Designing a nanobody against Arabidopsis S-protein homolog 7

The target is S-protein homolog 7 from Arabidopsis thaliana: SKLFPKNQLYFRNSFNRNYDILTVHCKSDKDDLGIHTVARSYVYFFKFGDSIFGDTEIVCTLNHGVSATKYKVTFTAYKESRFVIRFGAIKIWEARDDGIYLTDEDHDAVKMYGW

The starting binder is a nanobody: QVQLVESGGALVQPGGSLRLSCAASGFTISKSVIRWYRQAPGKEREWVAYIISRFDITSYEDSVKGRFTISRDDARNTVYLQMNSLKPEDTAVYYCAKRDTSSPDYTALSWGQGTQVTVSS

Here is the predicted structure of the unmutated complex.
Amino acid sequence: SKLFPKNQLYFRNSFNRNYDILTVHCKSDKDDLGIHTVARSYVYFFKFGDSIFGDTEIVCTLNHGVSATKYKVTFTAYKESRFVIRFGAIKIWEARDDGIYLTDEDHDAVKMYGW
Amino acid sequence: QVQLVESGGALVQPGGSLRLSCAASGFTISKSVIRWYRQAPGKEREWVAYIISRFDITSYEDSVKGRFTISRDDARNTVYLQMNSLKPEDTAVYYCAKRDTSSPDYTALSWGQGTQVTVSS
Repeated sequence: SKLFPKNQLYFRNSFNRNYDILTVHCKSDKDDLGIHTVARSYVYFFKFGDSIFGDTEIVCTLNHGVSATKYKVTFTAYKESRFVIRFGAIKIWEARDDGIYLTDEDHDAVKMYGW
Repeated sequence: QVQLVESGGALVQPGGSLRLSCAASGFTISKSVIRWYRQAPGKEREWVAYIISRFDITSYEDSVKGRFTISRDDARNTVYLQMNSLKPEDTAVYYCAKRDTSSPDYTALSWGQGTQVTVSS
């Protein structure tokens, strides 16, 4: 029974074609979460708590290996705010044909990166 | 103006079912994350579940998984919490909540008034 659910990051494959498999590899300073593949319209997600030192950062590499071209982007998918979020963060990263988008709860998705 | 109004709380026997409603105005639930919380007497308010409406992703606190289900009716701009197999431990005031995007750093929630659920013999 917690007032503050854990943070959650979601990674959704929003490519238009079934053969376009998304690969997600996330790491923190303490954990390597491993390589996960995500089929079209599916999600990979994980839960995590913030560090007691206030320095939680999750860095993720997203790629898709479609045919002769491999697209790969590494970015900070989560960085702990200096102001504590008392209800847990929900961040949704979405791989689309033209880039990587972030949806932060009620806000419209924003393109953050190209492939 | 954002408003959330909970309803459907009642007195039920253990093992019973209830459906709570969270009627929203001032924003569109189909584009929102709606959270359910509960607060038992003398305890801190605790998270129960949420729905990420844009993707129909739901998540539940461990003690309610398999018993509680969130759904929504976009035409009525309403989120529901179906509560089955109720236990005395589920007795609480239930609140729905939405992130308050007008607050600094988005650290606050907008809350409804709550609806009382009592599970007793």

Residues are numbered sequentially along each chain, not by an antibody scheme. The target site combines strands, carrying Gln8, Tyr10, Phe45, Ile90 and Ile92, with loops that include Val84 to Ala89 and the largely acidic stretch from Glu105 to Asp108. Every structure and outcome here is computed, and none is measured. Each variant is made from and compared with the current lead, initially the starting nanobody.

1. Binder Ser32, in CDR1, has no assignable contacts because the starting nanobody cannot be placed reliably on the target. What does Ser32→Arg do? Prediction: The variant ranks about the same. Its placement is still uncertain, and serine stays.

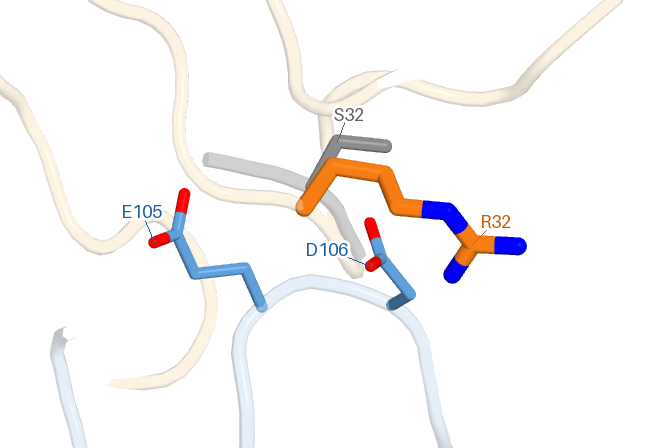
Ser32→Arg, with the old side chain in gray, the new one in orange, and target Glu105 and Asp106 in blue. These views use one predicted model apiece and draw its polar contacts as dashes; a bond that most other predictions lack is treated as absent in the text.

2. Binder Asp105, in CDR3, likewise has no known partner. How does Asp105→His fare? Prediction: It ranks better and becomes the current lead. The nanobody now has a defined position, with the histidine against target Phe83. A largely neutral ring may suit that aromatic neighbor better than a carboxylate does.

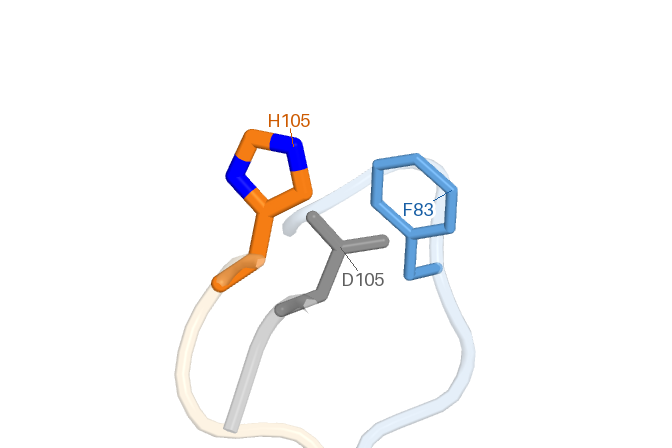
Asp105→His beside target Phe83.

3. Binder Val33, in CDR1, rests against target Glu105 and hydrogen-bonds through its backbone to target Asp106. Does Val33→Ile matter? Prediction: Computed binding holds level, so valine stays. Isoleucine reaches target Ile90 as well as Glu105, but the backbone bond goes and CDR3 leaves target Phe83, so gains and losses may cancel.

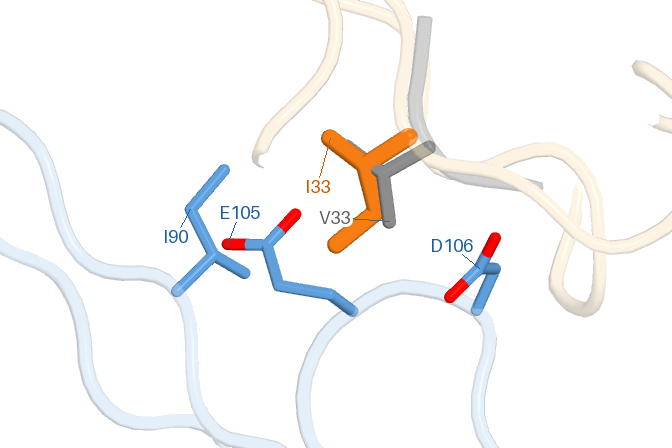
Val33→Ile with target Ile90, Glu105 and Asp106.

4. Binder Val33 meets target Glu105 and Asp106, binder Arg54 in CDR2 forms a salt bridge with target Asp108, and binder His105 touches target Phe83. What follows from Val33→Ile, Arg54→Ser and His105→Asp together? Prediction: The variant probably ranks worse and is set aside. Isoleucine again reaches target Ile90, but neither the serine nor the aspartate holds a steady contact. Those losses may outweigh new salt bridges elsewhere, though their shares cannot be separated.

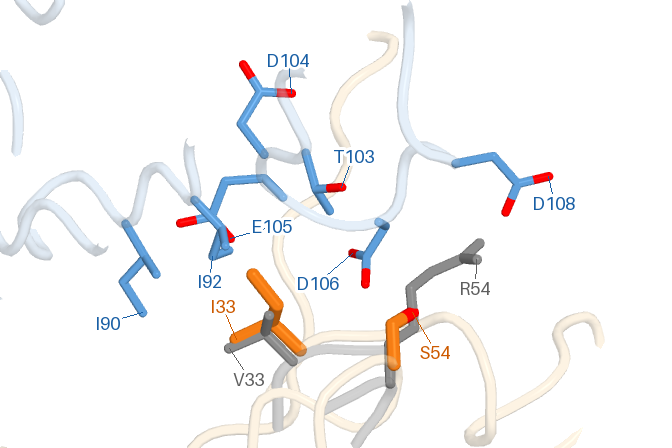
Val33→Ile and Arg54→Ser near target Ile90, Glu105, Asp106 and Asp108.

5. Binder Tyr50, in CDR2, hydrogen-bonds to target Gln8 and Tyr10 and leans on both and on target Ile90. Binder Thr107, in CDR3, touches target Phe83, while binder Val33 meets target Glu105 and Asp106. What about combining Val33→Ile, Tyr50→Thr and Thr107→Gly? Prediction: Predicted binding is far stronger, and all three mutations enter the current lead. Threonine keeps the bond to target Gln8, isoleucine adds target Ile90, and glycine grazes target Ile85 and Phe87. The binder's framework gains contacts with target Lys2, Pro5 and Gln8, suggesting that smaller side chains let it settle closer. This variant alone cannot credit any one mutation.

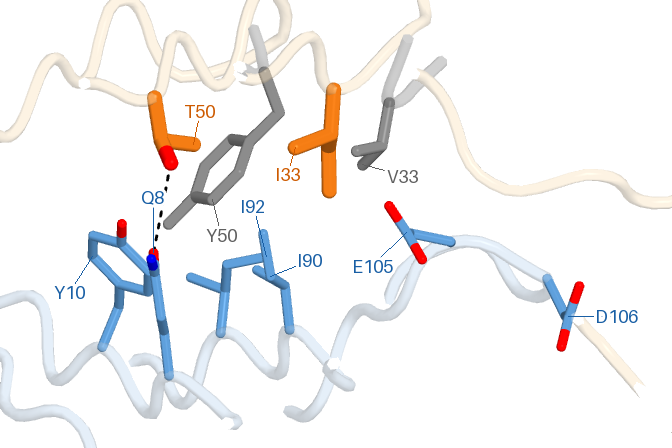
Tyr50→Thr and Val33→Ile with target Gln8, Tyr10, Ile90 and Glu105.

6. Binder Arg35, in CDR1, engages target Gly88, Ile90 and Glu105. In CDR2, Phe55 covers target Ile92, Glu94 and Thr103, while binder Ser59 hydrogen-bonds to target Tyr10 and touches target Phe45. How do Arg35→Ser, Phe55→Trp and Ser59→Phe perform together? Prediction: Computed binding goes down slightly, and none is kept. The nanobody shifts, with tryptophan reaching target Arg12, phenylalanine reaching target Val43, and serine only brushing target Ile90. Added aromatic contact may partly offset the lost polar bonds.

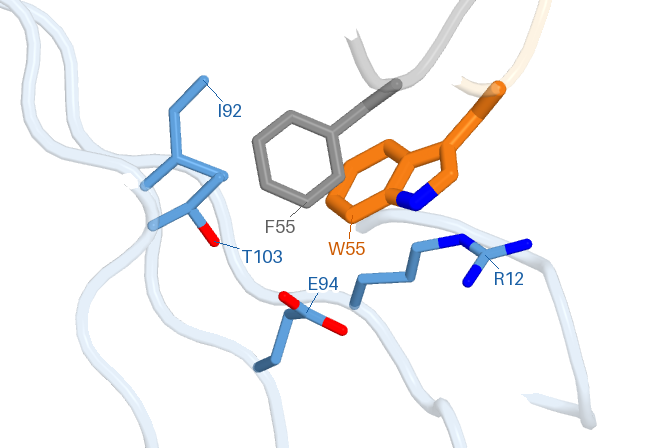
Phe55→Trp among target Arg12, Ile92, Glu94 and Thr103.

7. Binder Thr50 hydrogen-bonds to target Gln8. What happens with Thr50→Gln, a longer polar side chain? Prediction: This variant ranks far worse, so threonine stays. The nanobody can no longer be placed reliably. Glutamine may be too long here, but there are no contacts to confirm that.

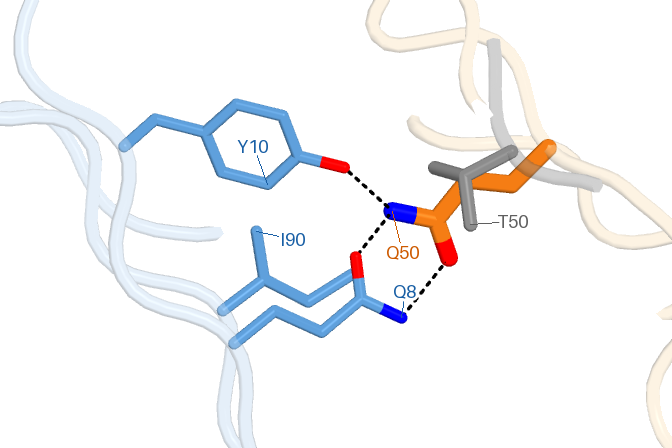
Thr50→Gln with target Gln8, Tyr10 and Ile90.

8. Binder Arg99, in CDR3, lies against target Phe87 and forms a salt bridge with target Glu105. What does Arg99→Lys, which keeps the charge, do? Prediction: Predicted binding is weaker, and arginine remains. Lysine pairs with target Asp106 instead, loses target Phe87 and sits near the like charge of target Arg86. Arginine's reach and flat tip seem to matter beyond its charge.

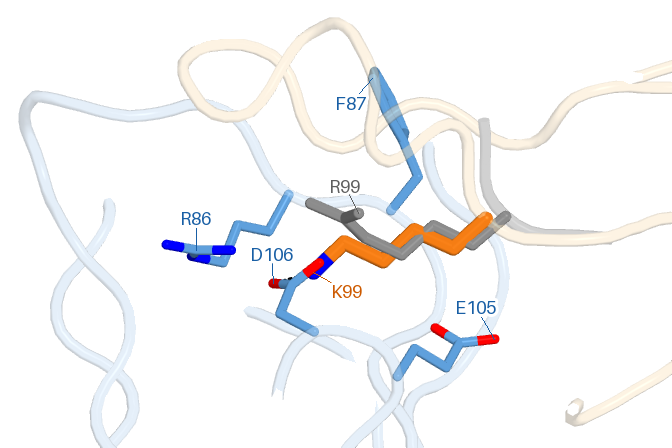
Arg99→Lys amid target Arg86, Phe87, Glu105 and Asp106.

9. Binder Lys31, in CDR1, has no steady partner, binder Ile33 touches target Ile90 and Glu105, and binder Gly107 skims target Ile85 and Phe87. Where do Lys31→Asp, Ile33→Ser and Gly107→Arg leave the design? Prediction: It ranks about level, and the current lead stands. Aspartate finds no partner and serine makes only faint contact, while arginine forms a salt bridge with target Asp106 and backbone hydrogen bonds with target Ile85 and Phe87. The effects may cancel, or each may be small.

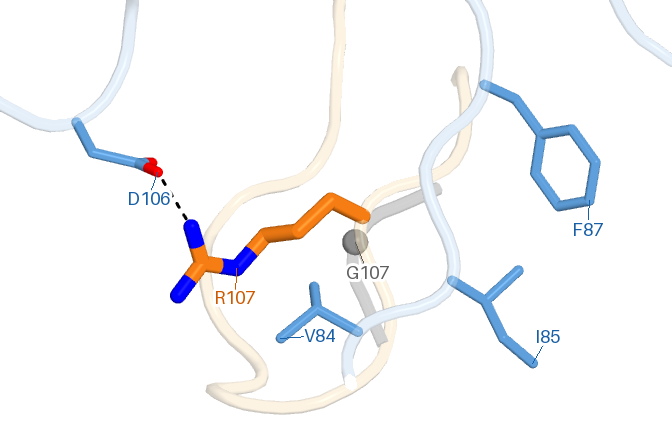
Gly107→Arg with target Val84, Ile85, Phe87 and Asp106.

10. Binder Tyr106, in CDR3, rests on target Ile85. What is the effect of removing its side chain with Tyr106→Gly? Prediction: Computed binding goes up slightly, making this the current lead. Glycine has no steady target contact, so contacts do not explain the gain. A more flexible loop is one possibility.

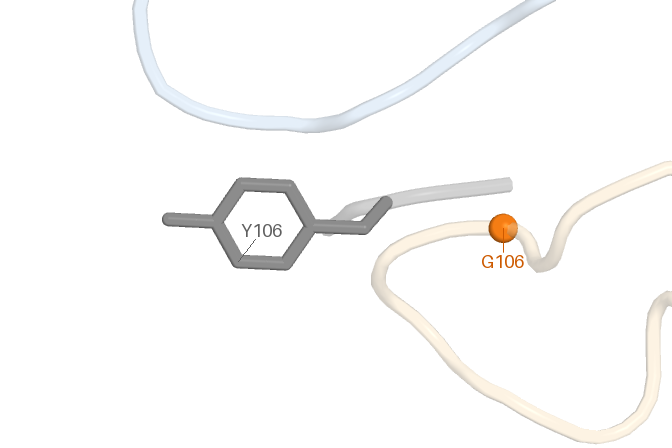
Tyr106→Gly, with the old binder laid onto the new pose and no target residue close enough to draw.

11. Binder Thr101, in CDR3, lies along target Glu105, Asp106 and His107, hydrogen-bonding to the latter two. How does Thr101→Asn compare? Prediction: The ranking hardly moves, and threonine stays. Asparagine keeps a bond to target Asp106 and trades target His107 for the backbone of target Glu105, apparently an even exchange.

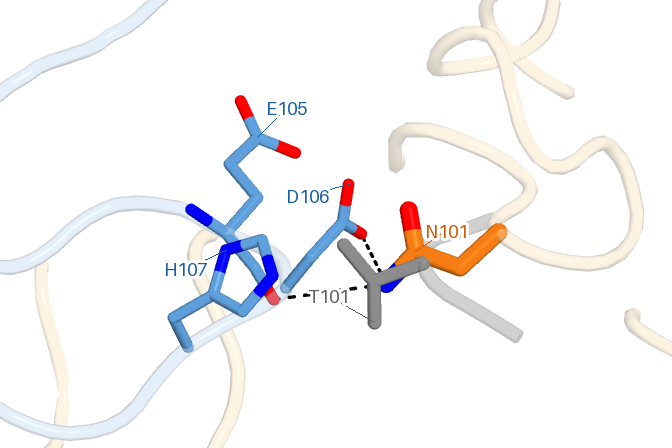
Thr101→Asn beside target Glu105, Asp106 and His107.

12. Binder Gly107 now just grazes target Ile85. What comes of Gly107→Thr, which restores the starting residue? Prediction: Predicted binding is slightly weaker, so glycine stays. Threonine meets target Val84 and Phe87, but binder Arg54 and Lys98 lose bonds to target Asp106. The branched side chain may bend the loop less favorably.

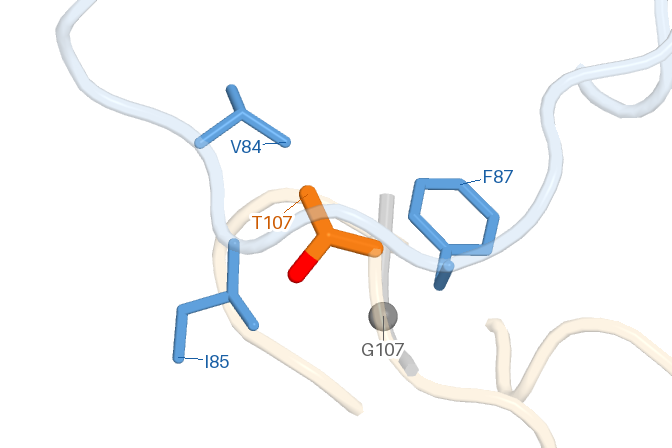
Gly107→Thr near target Val84, Ile85 and Phe87.

13. Binder Ser32 lightly brushes target Asp106. Does the bulk added by Ser32→Tyr make a difference? Prediction: Computed binding is essentially unchanged, and serine remains. Tyrosine presses against target Asp106, but binder Arg54 loses its salt bridge with target Asp108, which may offset the gain.

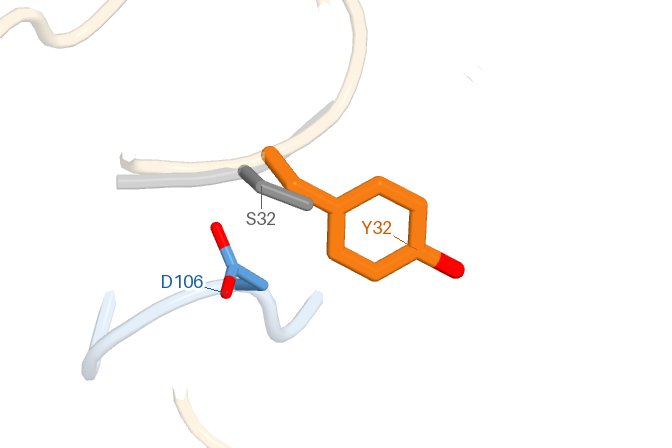
Ser32→Tyr next to target Asp106.

14. Binder Thr50 still hydrogen-bonds to target Gln8. How does Thr50→Gln fare now that the binder carries Gly106? Prediction: Again it ranks far worse and is dropped. No reliable placement emerges, so the penalty appears with either version of CDR3.

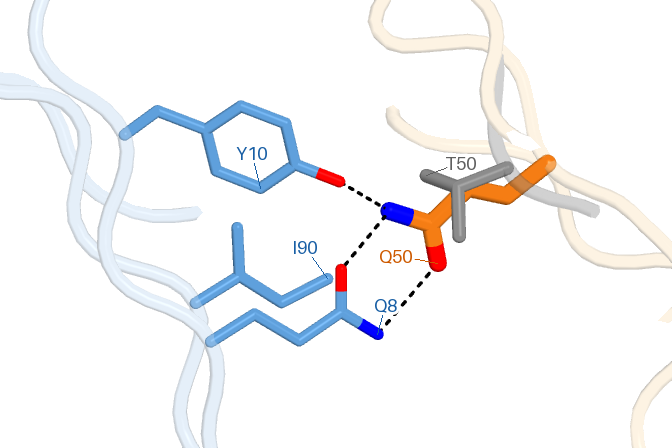
Thr50→Gln near target Gln8, Tyr10 and Ile90.

15. With target Gln8 as the partner of binder Thr50, what does reverting through Thr50→Tyr do? Prediction: Computed binding goes down sharply, and threonine is retained. Tyrosine bonds to target Gln8 and Tyr10 and touches target Ile90, yet binder Arg35, Tyr37 and Trp47 lose contacts. Its bulk probably holds these neighbors off the target, which suggests that Tyr50→Thr contributes substantially to variant 5.

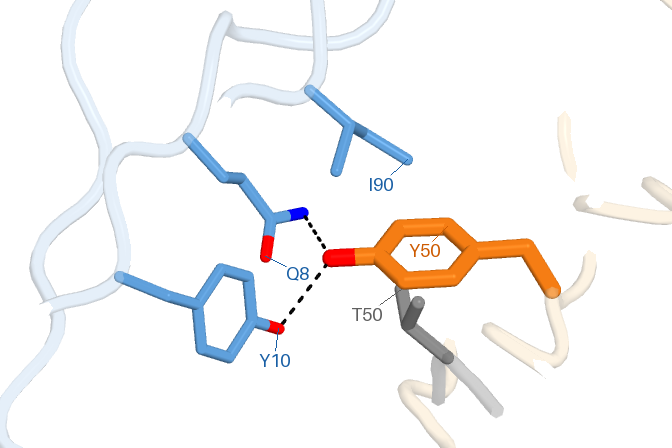
Thr50→Tyr with target Gln8, Tyr10 and Ile90.

16. Binder Ile33 sits against target Ile90 and Glu105. What if Ile33→His puts a polar ring there? Prediction: The two designs rank about equally, and isoleucine stays. Histidine adds target Ile92 and a hydrogen bond to target Glu105, while binder Arg99 loses its salt bridge to that glutamate. The two side chains may compete for it.

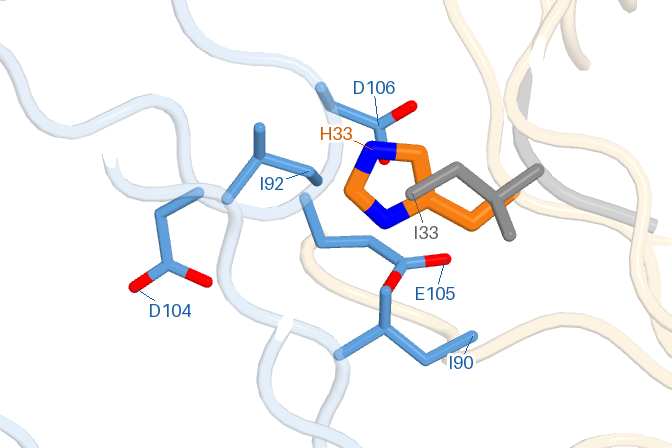
Ile33→His among target Ile90, Ile92 and Glu105.

17. Binder Arg35 hydrogen-bonds to the backbone of target Gly88, lies on target Ile90 and forms a salt bridge with target Glu105. How does Arg35→Leu do? Prediction: Predicted binding is far weaker, so arginine stays. Leucine merely skims target Gln8 and Ile90, and the lost polar bonds are the likely cost. Variant 6 loses this arginine with a milder penalty, perhaps because its other mutations and shifted pose compensate.

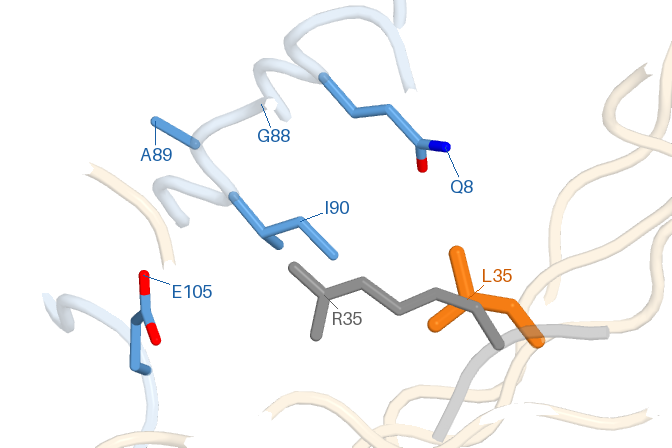
Arg35→Leu with target Gln8, Gly88, Ile90 and Glu105.

18. Binder Gly107 has only faint contact with target Ile85. What does Gly107→Arg do alone? Prediction: Computed binding stays about level, and glycine is kept. Arginine forms a salt bridge with target Asp106 as binder Lys98 loses its own, so one charge pair seems simply to replace another.

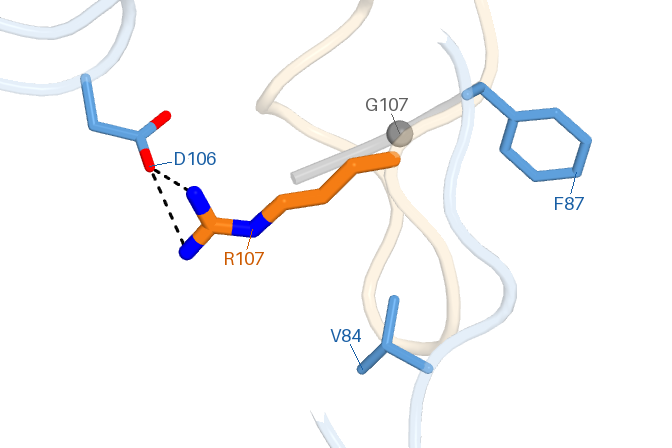
Gly107→Arg beside target Val84, Phe87 and Asp106.

The best design overall is variant 10, which ranks far better than the start and has a confidently predicted interface. It carries Val33→Ile, Tyr50→Thr, Asp105→His, Tyr106→Gly and Thr107→Gly: QVQLVESGGALVQPGGSLRLSCAASGFTISKSIIRWYRQAPGKEREWVATIISRFDITSYEDSVKGRFTISRDDARNTVYLQMNSLKPEDTAVYYCAKRDTSSPHGGALSWGQGTQVTVSS

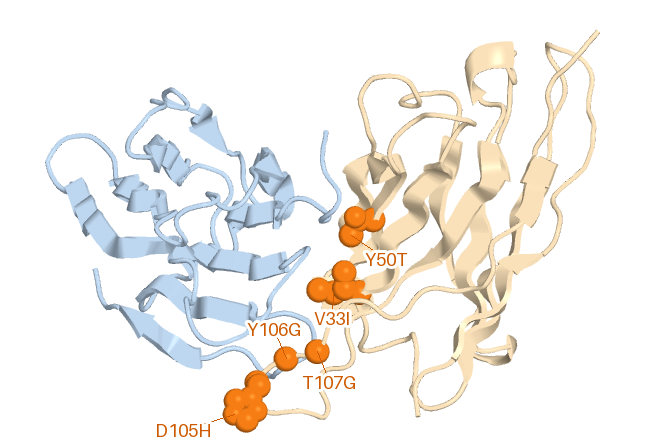
The final complex, with the target in pale blue, the binder in pale orange, and side chains that differ from the start as orange spheres.

The predictions favor a binder that meets the target's acidic loop with well-placed positive charges. Binder Arg35 and Arg99 both pair with target Glu105 and bond to the backbone around target Gly88, and leucine at the first or lysine at the second ranks worse. Binder Arg54 and Lys98, neither tested alone, pair with target Asp108 and Asp106 respectively.

Against the strands, the predictions favor small, polar threonine at binder position 50, facing target Gln8, and strongly disfavor the longer glutamine and tyrosine. Binder Trp47, Ile52, Phe55 and Ile57 supply hydrophobic contact nearby. In CDR3, histidine is preferred to aspartate at 105, and glycine has a slight edge over tyrosine at 106 and threonine at 107. Binder positions 32 and 33 tolerate the substitutions tried. Avoid adding contacts at the expense of existing ones, since here a side chain that touches more of the target often leaves predicted binding unchanged or weaker.